Designing a minibinder against an IS4 family transposase, one edit at a time

Target, a transposase (IS4 family protein) from Pseudomonadota, possibly one domain of it: MLKEGCRVEQLQLADTERLQTALALYMVIAWRINRLMRLGRTLPDLPADLVFEPDEWRAAFILNKKPIPRQVPPFNTVLRLIAQRGGFLARKHDGEPGAKTIWLGLQEIAVFVEGARYARYARYARQLN

Starting binder, an 82-residue minibinder: MEDEEEIEEYIERILKFAKKTGIFSKHYPIVKKMLKKILSGEEDTLEVSKETMKELDKLDNKNIRDYLKKKGLDKDEEEEEE

Modelled complex:
């Protein structure tokens, strides 16, 4: 108990710094999800590359087993594809995706994009060496 | 041991976590600045986070305004030049 008391004090200091960092990141994530939802409602036809990088919006098509368009798609098309990875059903009466489906979909997109970038880098590193 | 390299490695680990949570790479410089401010301990975490979200809004709003201006103001500028 006395030893745990000392460890708890040290853990609380480290946990405080970790909590502050985590809270800041979650606030930015919430900001982004709310931003995406508002843009989808108000300016759905913006070119997707104003919001998403090419790897990101292309991943939305690949993960939904759709051909990658030759031209930059509308932003809301990509947002709805991302949300489908998070459980958005995209039925004709479902309207626009909510925060939960967008958040879950963004996580799948991010994991896929990170994996694809890592695989490409590893291939190029072998060619350089 | 180099303190700057240790801080940068820690920030990169945090950003790697942020990538998994869906923060887009174009926002990383602004998020990285936020993390450096928080880790310095010189500023309040809540205030730094609010400033960061304002910077992110400003970046995205600027890109959107520039796009809309290009489509609309090219026509408006032609009319005003007459």
């Amino acid at each position: 108990m006395l030893k745990e008391g000392c460890r708890v004090e040290q853990l609380q200091l480290a946990d405080t710094e970790r909590l502050q960092t985590a809270l800041a990141l979650y606030m930015v994530i919430a900001w982004r999800i709310n931003r995406l939802m508002r843009l989808g409602r108000t300016l759905p036809d913006l070119p997707a590359d104003l919001v998403f990088e090419p790897d990101e919006w292309r991943a939305a098509f690949i993960l939904n087993k759709k051909p990658i368009p030759r031209q930059v798609p509308p932003f809301n098309t990509v947002l709805r594809l991302i949300a489908q990875r998070g459980g958005f059903l995209a039925r004709k009466h479902d309207g626009e995706p909510g925060a939960k489906t967008i958040w879950l979909g963004l996580q799948e997109i991010a994991v896929f994009v990170e994996g694809a970038r890592y695989a490409r880098y590893a291939r190029y590193a072998r060619q350089l060496n | 041991m180099e303190d700057e390299e240790e801080i940068e490695e820690y920030i990169e680990r945090i950003l790697k976590f942020a990538k998994k949570t869906g923060i887009f790479s174009k926002h990383y410089p602004i998020v990285k600045k936020m993390l450096k401010k928080i880790l310095s301990g010189e500023e309040d975490t809540l205030e730094v986070s609010k400033e960061t979200m304002k910077e992110l809004d400003k970046l995205d709003n600027k890109n959107i305004r520039d796009y809309l201006k290009k489509k609309g103001l090219d026509k408006d500028e032609e009319e005003e030049e007459e």

No laboratory measurements stand behind this handout: the structures and the binding outcomes alike are computed.

The site on the target is mostly helical. Its nonpolar part includes A24, L25, M27, V28, I29 and W31, with L39, L46, P47 and L50 further along. Around these lie basic R18, R32, R35 and R117 and acidic E53 and E56. The binder is three helices. At the start, helix 1 sets I14 and F17 on target L25, the loop after it places I23 on V28 and I29, helix 2 brings M34 to A24 and V28, and helix 3 lays M53, L56 and D57 against W31, with Y67 at the far end on L46, P47 and L50.

Each trial edits the running best, meaning the best design so far. Try to guess each answer before reading it.

Trial 1. In helix 1 of the starting design, what does I14->F do?
Prediction: the modelled interface deteriorates, and the starting design stays the running best. I14 packs on target T21 and L25; F14 keeps L25 but trades T21 for A22. The larger aromatic ring may simply suit this spot less well.

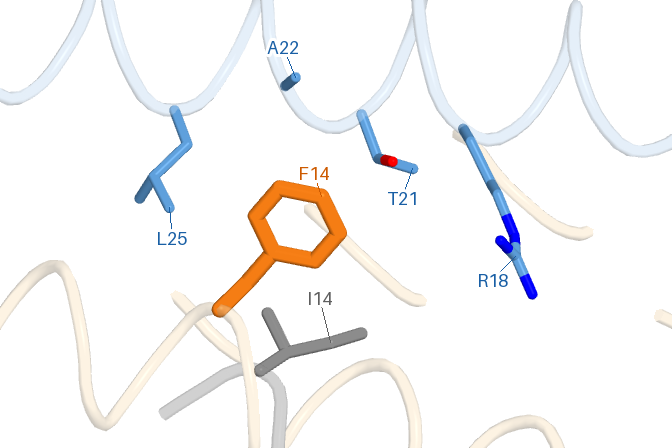
The edit I14->F near target R18, T21, A22 and L25, with the old side chain gray, the new one orange and the target blue. Only one of the repeated predictions is pictured each time, with dashes for its possible hydrogen bonds; the text follows the consensus of the predictions, so the two can differ.

Trial 2. What if I14->F is joined by three helix 3 edits, M53->Y, N61->W and Y67->W?
Prediction: the set is strongly disfavored by the calculation and is dropped. Before the edits, M53 packs on target M27 and W31, N61 hydrogen-bonds to R35, and Y67 packs on L46, P47 and L50. Afterwards the model cannot place the binder reliably, so no new contacts can be read. Added bulk may be to blame, but the edits are not separated.

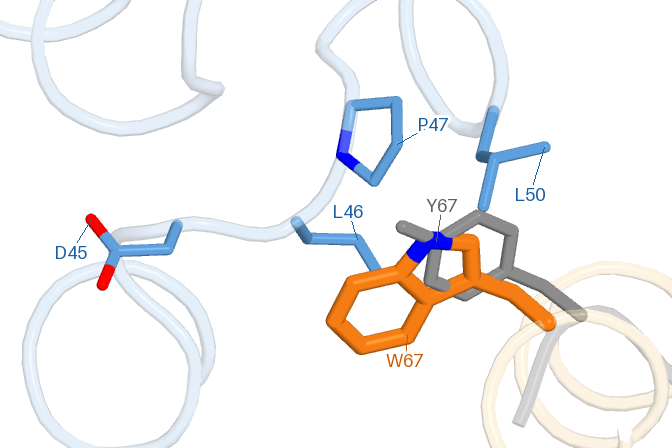
The edit Y67->W near target D45, L46, P47 and L50.

Trial 3. How does the interface respond to D57->R, a reversal of charge in helix 3?
Prediction: it comes out about level with the running best, so the edit is not kept. D57 hydrogen-bonds to target W31 and packs on it. R57 still packs on W31 and reaches R35, where two positive charges now sit close together. The retained packing may offset that repulsion.

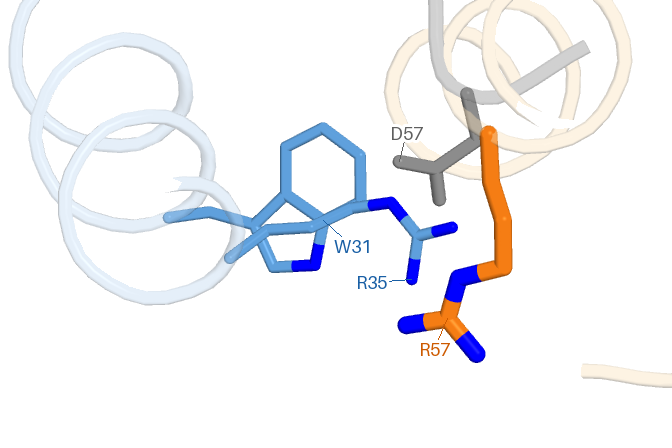
The edit D57->R near target W31 and R35.

Trial 4. What follows from G22->E in the first loop, S25->R in helix 2, and D57->Y and I64->R in helix 3?
Prediction: the combination is expected to hurt badly, and the running best is unchanged. The old residues give a backbone hydrogen bond from G22 to target R32, a hydrogen bond from S25 to E53, and packing of I64 on L39 and L46. None can be traced with confidence afterwards. A charged R64 would suit those leucines poorly, though the blame cannot be assigned to one edit.

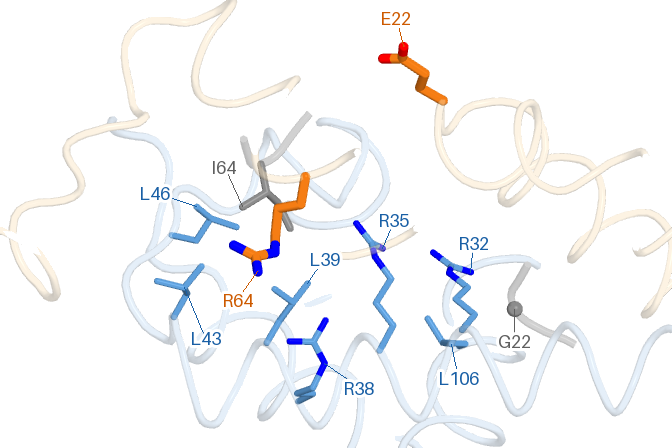
The edits G22->E and I64->R near target R32, R35, R38, L39, L43, L46 and L106.

Trial 5. In the middle of helix 3, how does M53->I fare?
Prediction: it comes out ahead, and I53 joins the running best. Old and new side chains both pack on target M27 and W31, while F17 elsewhere loses its packing on L25. Isoleucine keeps the position nonpolar, but the contacts do not explain the gain.

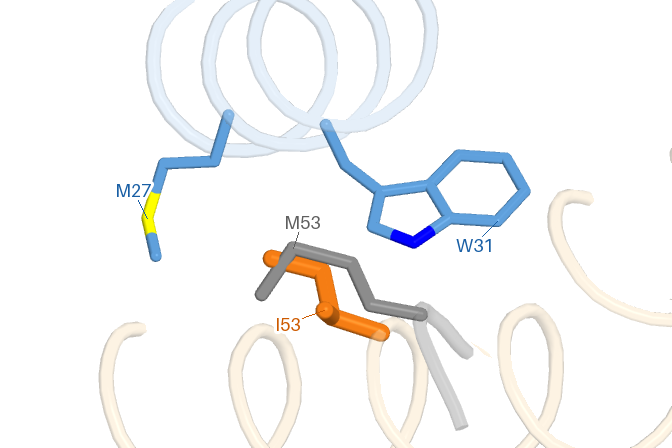
The edit M53->I near target M27 and W31.

Trial 6. Four edits arrive together: Y10->S and K19->L in helix 1, L56->F and D60->K in helix 3. What is the result?
Prediction: the modelled interface deteriorates sharply, and none is carried forward. Y10 only grazes target R18, K19 lies near the like-charged R117, L56 packs on V28 and W31, and D60 skims W31 and R35. The new arrangement is too uncertain to read. K60 would put a positive charge near R35, one plausible cost among four changes.

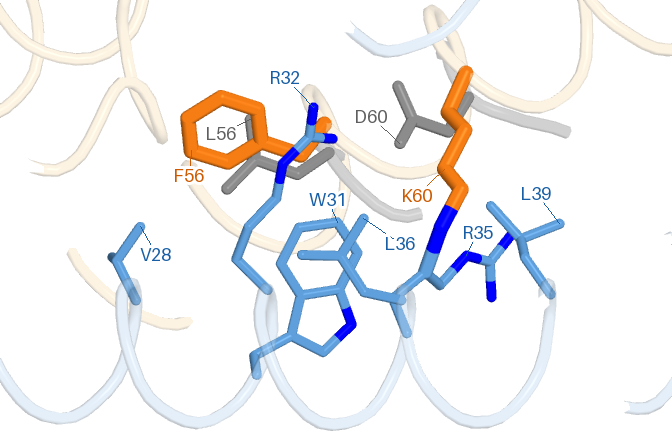
The edits L56->F and D60->K near target V28, W31, R32, R35, L36 and L39.

Trial 7. What do T21->N in helix 1 and S49->A, E77->K and E81->M in helix 3 do as a group?
Prediction: the group is favored by the calculation, and all four edits enter the running best. T21 packs on target I29; N21 keeps that and adds packing on W103 and hydrogen bonds to W103 and Q107. A49 keeps the M27 contact of S49 and adds A24. Positions 77 and 81 have no steady contact before or after. Asparagine's polar side chain may help, but the credit stays shared.

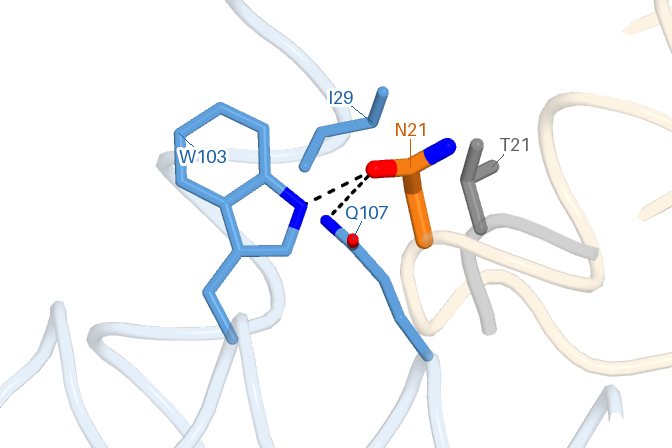
The edit T21->N near target I29, W103 and Q107.

Trial 8. Near the end of helix 1, does K19->R change anything?
Prediction: essentially nothing, and K19 stays in the running best. Lysine and arginine both leave a positive charge close to target R117. With the charge unchanged, a level result is unsurprising.

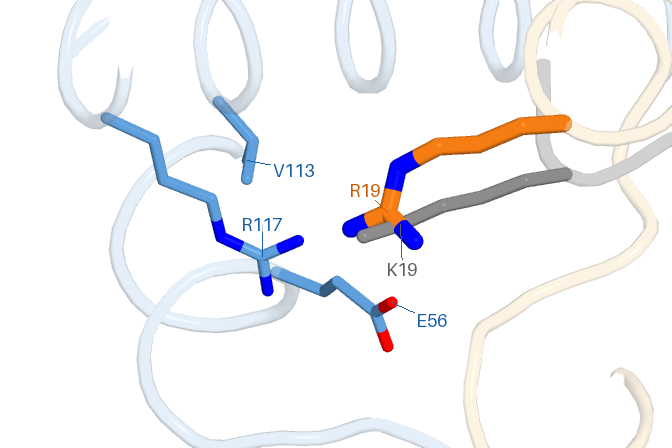
The edit K19->R near target E56, V113 and R117.

Trial 9. L56->F now stands alone in helix 3. Where does it land?
Prediction: it falls behind the running best and is set aside. L56 and F56 both pack on target V28 and W31, so this position keeps its partners. Around it, I23 loses V28 and F24 exchanges R32 for L106. The bulkier ring may disturb its neighbors.

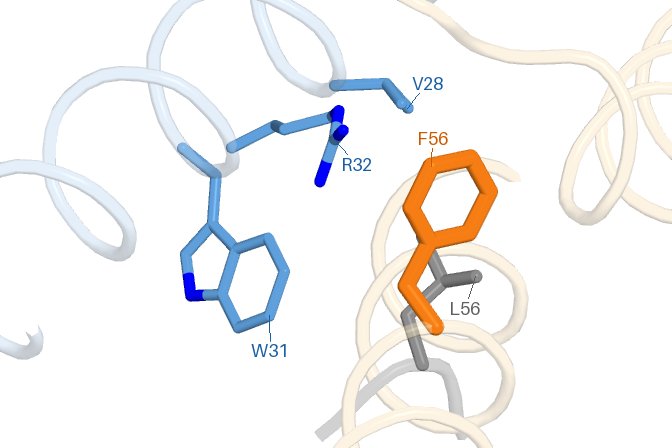
The edit L56->F near target V28, W31 and R32.

Trial 10. What becomes of the interface with T45->M, D60->K, N61->F and Y67->R, all in helix 3?
Prediction: the set is expected to hurt a great deal, and the running best stands. The residues replaced include T45, packed on target Q20; D60, in salt bridges with R32 and R35; N61, hydrogen-bonded to R35; and Y67, on L46, P47 and L50. No dependable arrangement replaces them. K60 would swap attraction to the arginines for repulsion, but its share is unknown.

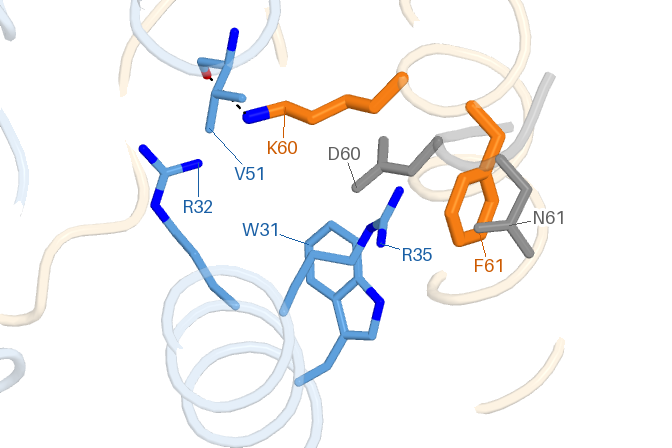
The edits D60->K and N61->F near target W31, R32, R35 and V51.

Trial 11. What does K20->R do at the end of helix 1?
Prediction: the calculation sees no real difference, so K20 remains. K20 packs on target A110, while R20 instead forms a salt bridge with E114. Elsewhere, D60 loses its salt bridge with R32. One charge pairing gained and another lost may roughly cancel.

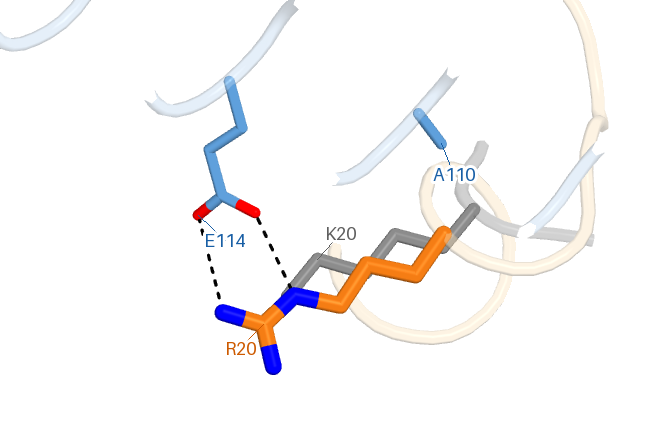
The edit K20->R near target A110 and E114.

Trial 12. In helix 3, how do T52->W and L56->E perform as a pair?
Prediction: the pair falls far behind and is rejected. W52 packs on target L25 and V28, where T52 hardly reaches V28. E56 keeps W31 but loses V28, and I23 also loses its packing on V28 and R32. A charged side chain in a nonpolar patch is a likely cost, though the tryptophan may share it.

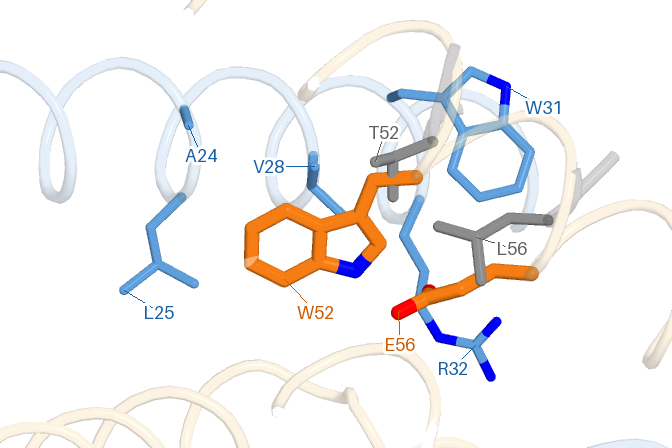
The edits T52->W and L56->E near target A24, L25, V28, W31 and R32.

Trial 13. What happens with I23->W in the loop, I38->Q in helix 2, and T45->Q and D57->F in helix 3?
Prediction: the modelled interface is much worse, and the running best holds. W23 keeps target I29 and R32 but loses V28; Q38 moves from Q20 to T21; Q45 still packs on Q20. F57 packs on W31 and R35 but gives up a hydrogen bond to W31 and a salt bridge with R35. Losing that negative charge may matter, though four edits are mixed here.

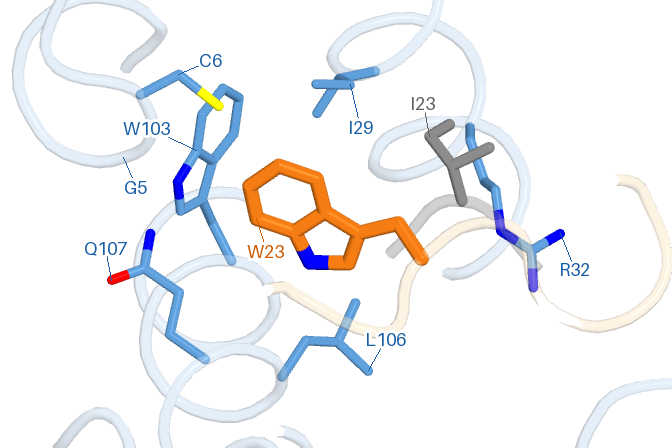
The edit I23->W near target G5, C6, I29, R32, W103, L106 and Q107.

Trial 14. D60->E lengthens an acidic side chain in helix 3. To what effect?
Prediction: it ends level with the running best, and D60 stays. Both acids form salt bridges with target R32 and R35 and pack on R35; E60 also packs on W31. The negative charge is kept, which fits a small effect.

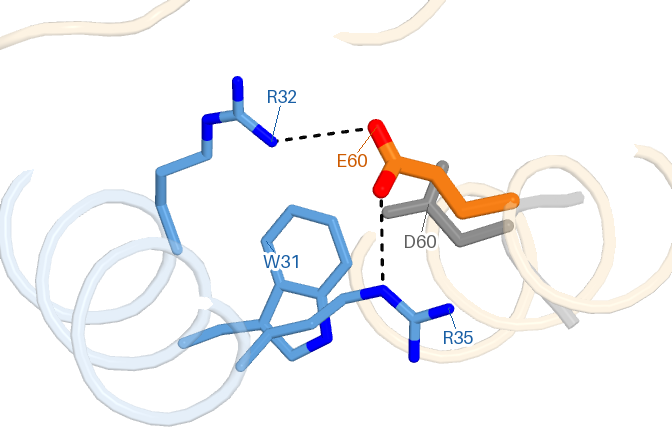
The edit D60->E near target W31, R32 and R35.

Trial 15. How does K19->R do when paired with N63->I in helix 3?
Prediction: the pair is expected to help, and both edits are carried forward. R19 remains near the like-charged target R117, and I63 just brushes L50, where N63 has no steady contact. S25 gains a backbone hydrogen bond to E53. K19->R alone was level in Trial 8, so N63->I or the pairing may matter, but the contacts do not settle it.

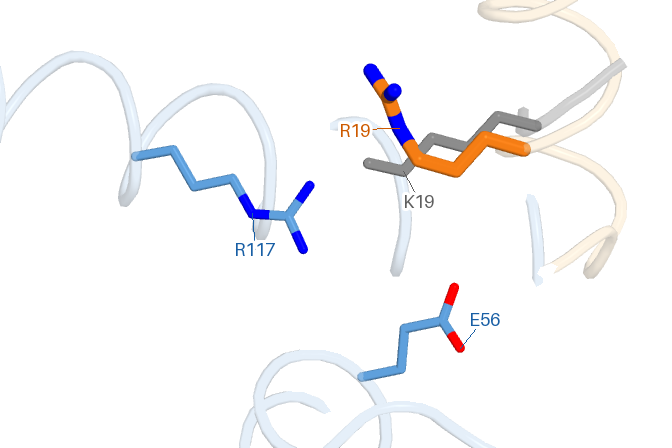
The edit K19->R near target E56 and R117.

Trial 16. D60->E is tried again, now beside R19 and I63. Is the answer the same as in Trial 14?
Prediction: no, this time it comes out ahead, and E60 enters the running best. D60 and E60 show the same contacts: packing on target W31 and R35, and salt bridges with R32 and R35. Elsewhere, K20 gains a backbone hydrogen bond to Q107 and F24 loses R32. The changed surroundings may matter, but the contacts give no clear reason.

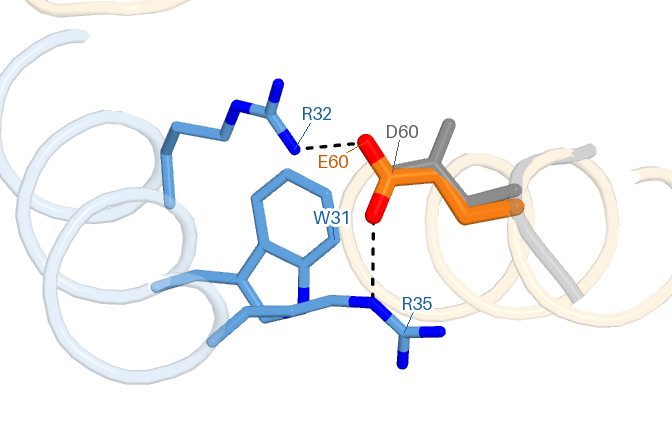
The edit D60->E near target W31, R32 and R35.

Trial 17. In helix 2, what does L35->E do?
Prediction: it is heavily disfavored by the calculation, and L35 stays. L35 only grazes target T21, and E35 only grazes T21 and L25. Yet the whole pose shifts: F17 leaves L25 and Y26 for I29, and R19 loses a salt bridge with E53. Placing a charge beside nonpolar L25 may contribute.

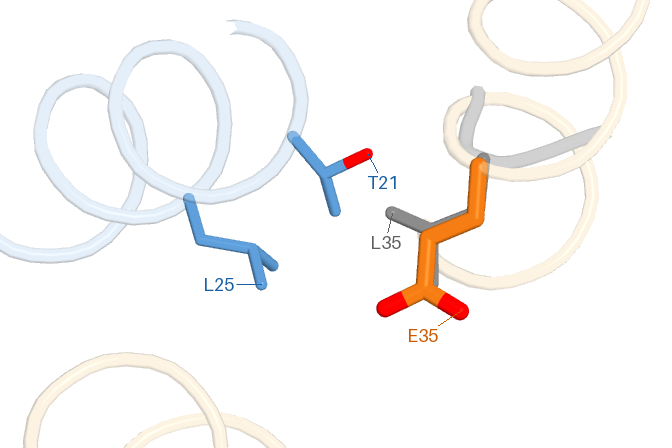
The edit L35->E near target T21 and L25.

Trial 18. What do K20->R in helix 1 and T45->P in helix 3 give together?
Prediction: there is no meaningful change, and neither edit is kept. R20 retains the backbone hydrogen bond to target Q107 and the packing on A110, and adds a salt bridge with E114. P45 packs on Q20 as T45 does. Largely preserved contacts fit the level result.

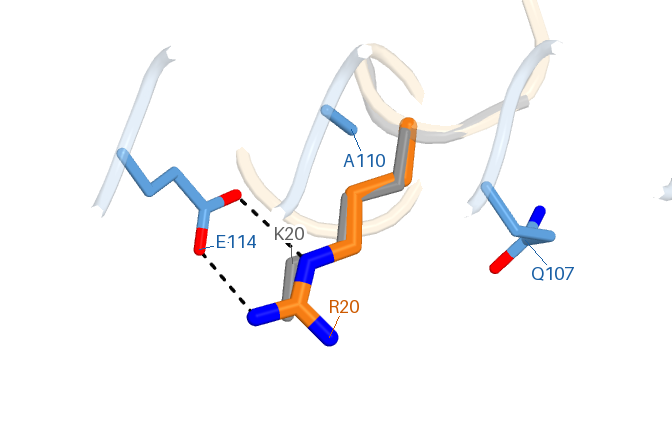
The edit K20->R near target Q107, A110 and E114.

The overall best is therefore the design from Trial 16, predicted to be far better than the start. It carries K19->R, T21->N, S49->A, M53->I, D60->E, N63->I, E77->K and E81->M.

Final binder: MEDEEEIEEYIERILKFARKNGIFSKHYPIVKKMLKKILSGEEDTLEVAKETIKELDKLENKIIRDYLKKKGLDKDKEEEME

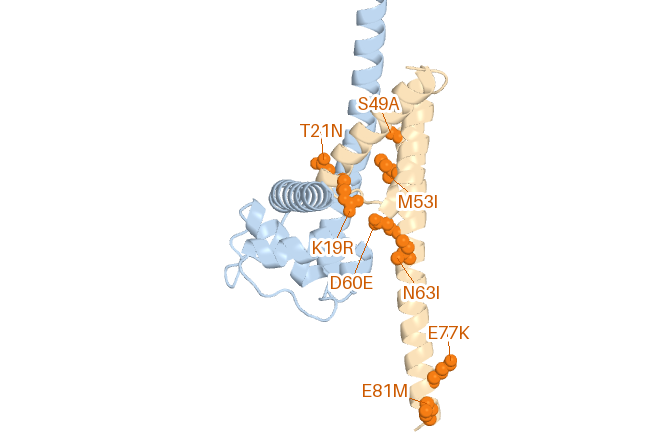
The whole final complex, with the target pale blue, the binder pale orange and the side chains that differ from the start as orange spheres.

What does this target want from a binder? The predictions favor a nonpolar core: I14 and F17 on target L25, I23 on V28 and I29, M34 on A24 and V28, and I53 and L56 on W31. Size counts as well as polarity, since phenylalanine is disfavored at both 14 and 56. At 35, which hardly touches the target, leucine is still strongly preferred to glutamate.

Beside target R32 and R35, the predictions favor an acid at 60, with glutamate equal to or better than aspartate depending on its surroundings. Lysine there appears only in sets that fail. D57 also pairs with R35 in the final model, though arginine at 57 was tolerated early on. Near target E53, E56 and E114, a basic residue suits 19 and 20, and lysine and arginine score alike when swapped alone. N21 offers hydrogen bonds to W103 and Q107, but its benefit was never separated from its companions.

At the far end, I64 and Y67 cover L46, and N61 hydrogen-bonds to R35. Their replacements fail only in groups, so keeping them is prudent rather than proven. Above all, the predictions advise against charge in the nonpolar core, extra bulk where the fit is already good, and several contact residues changed at once.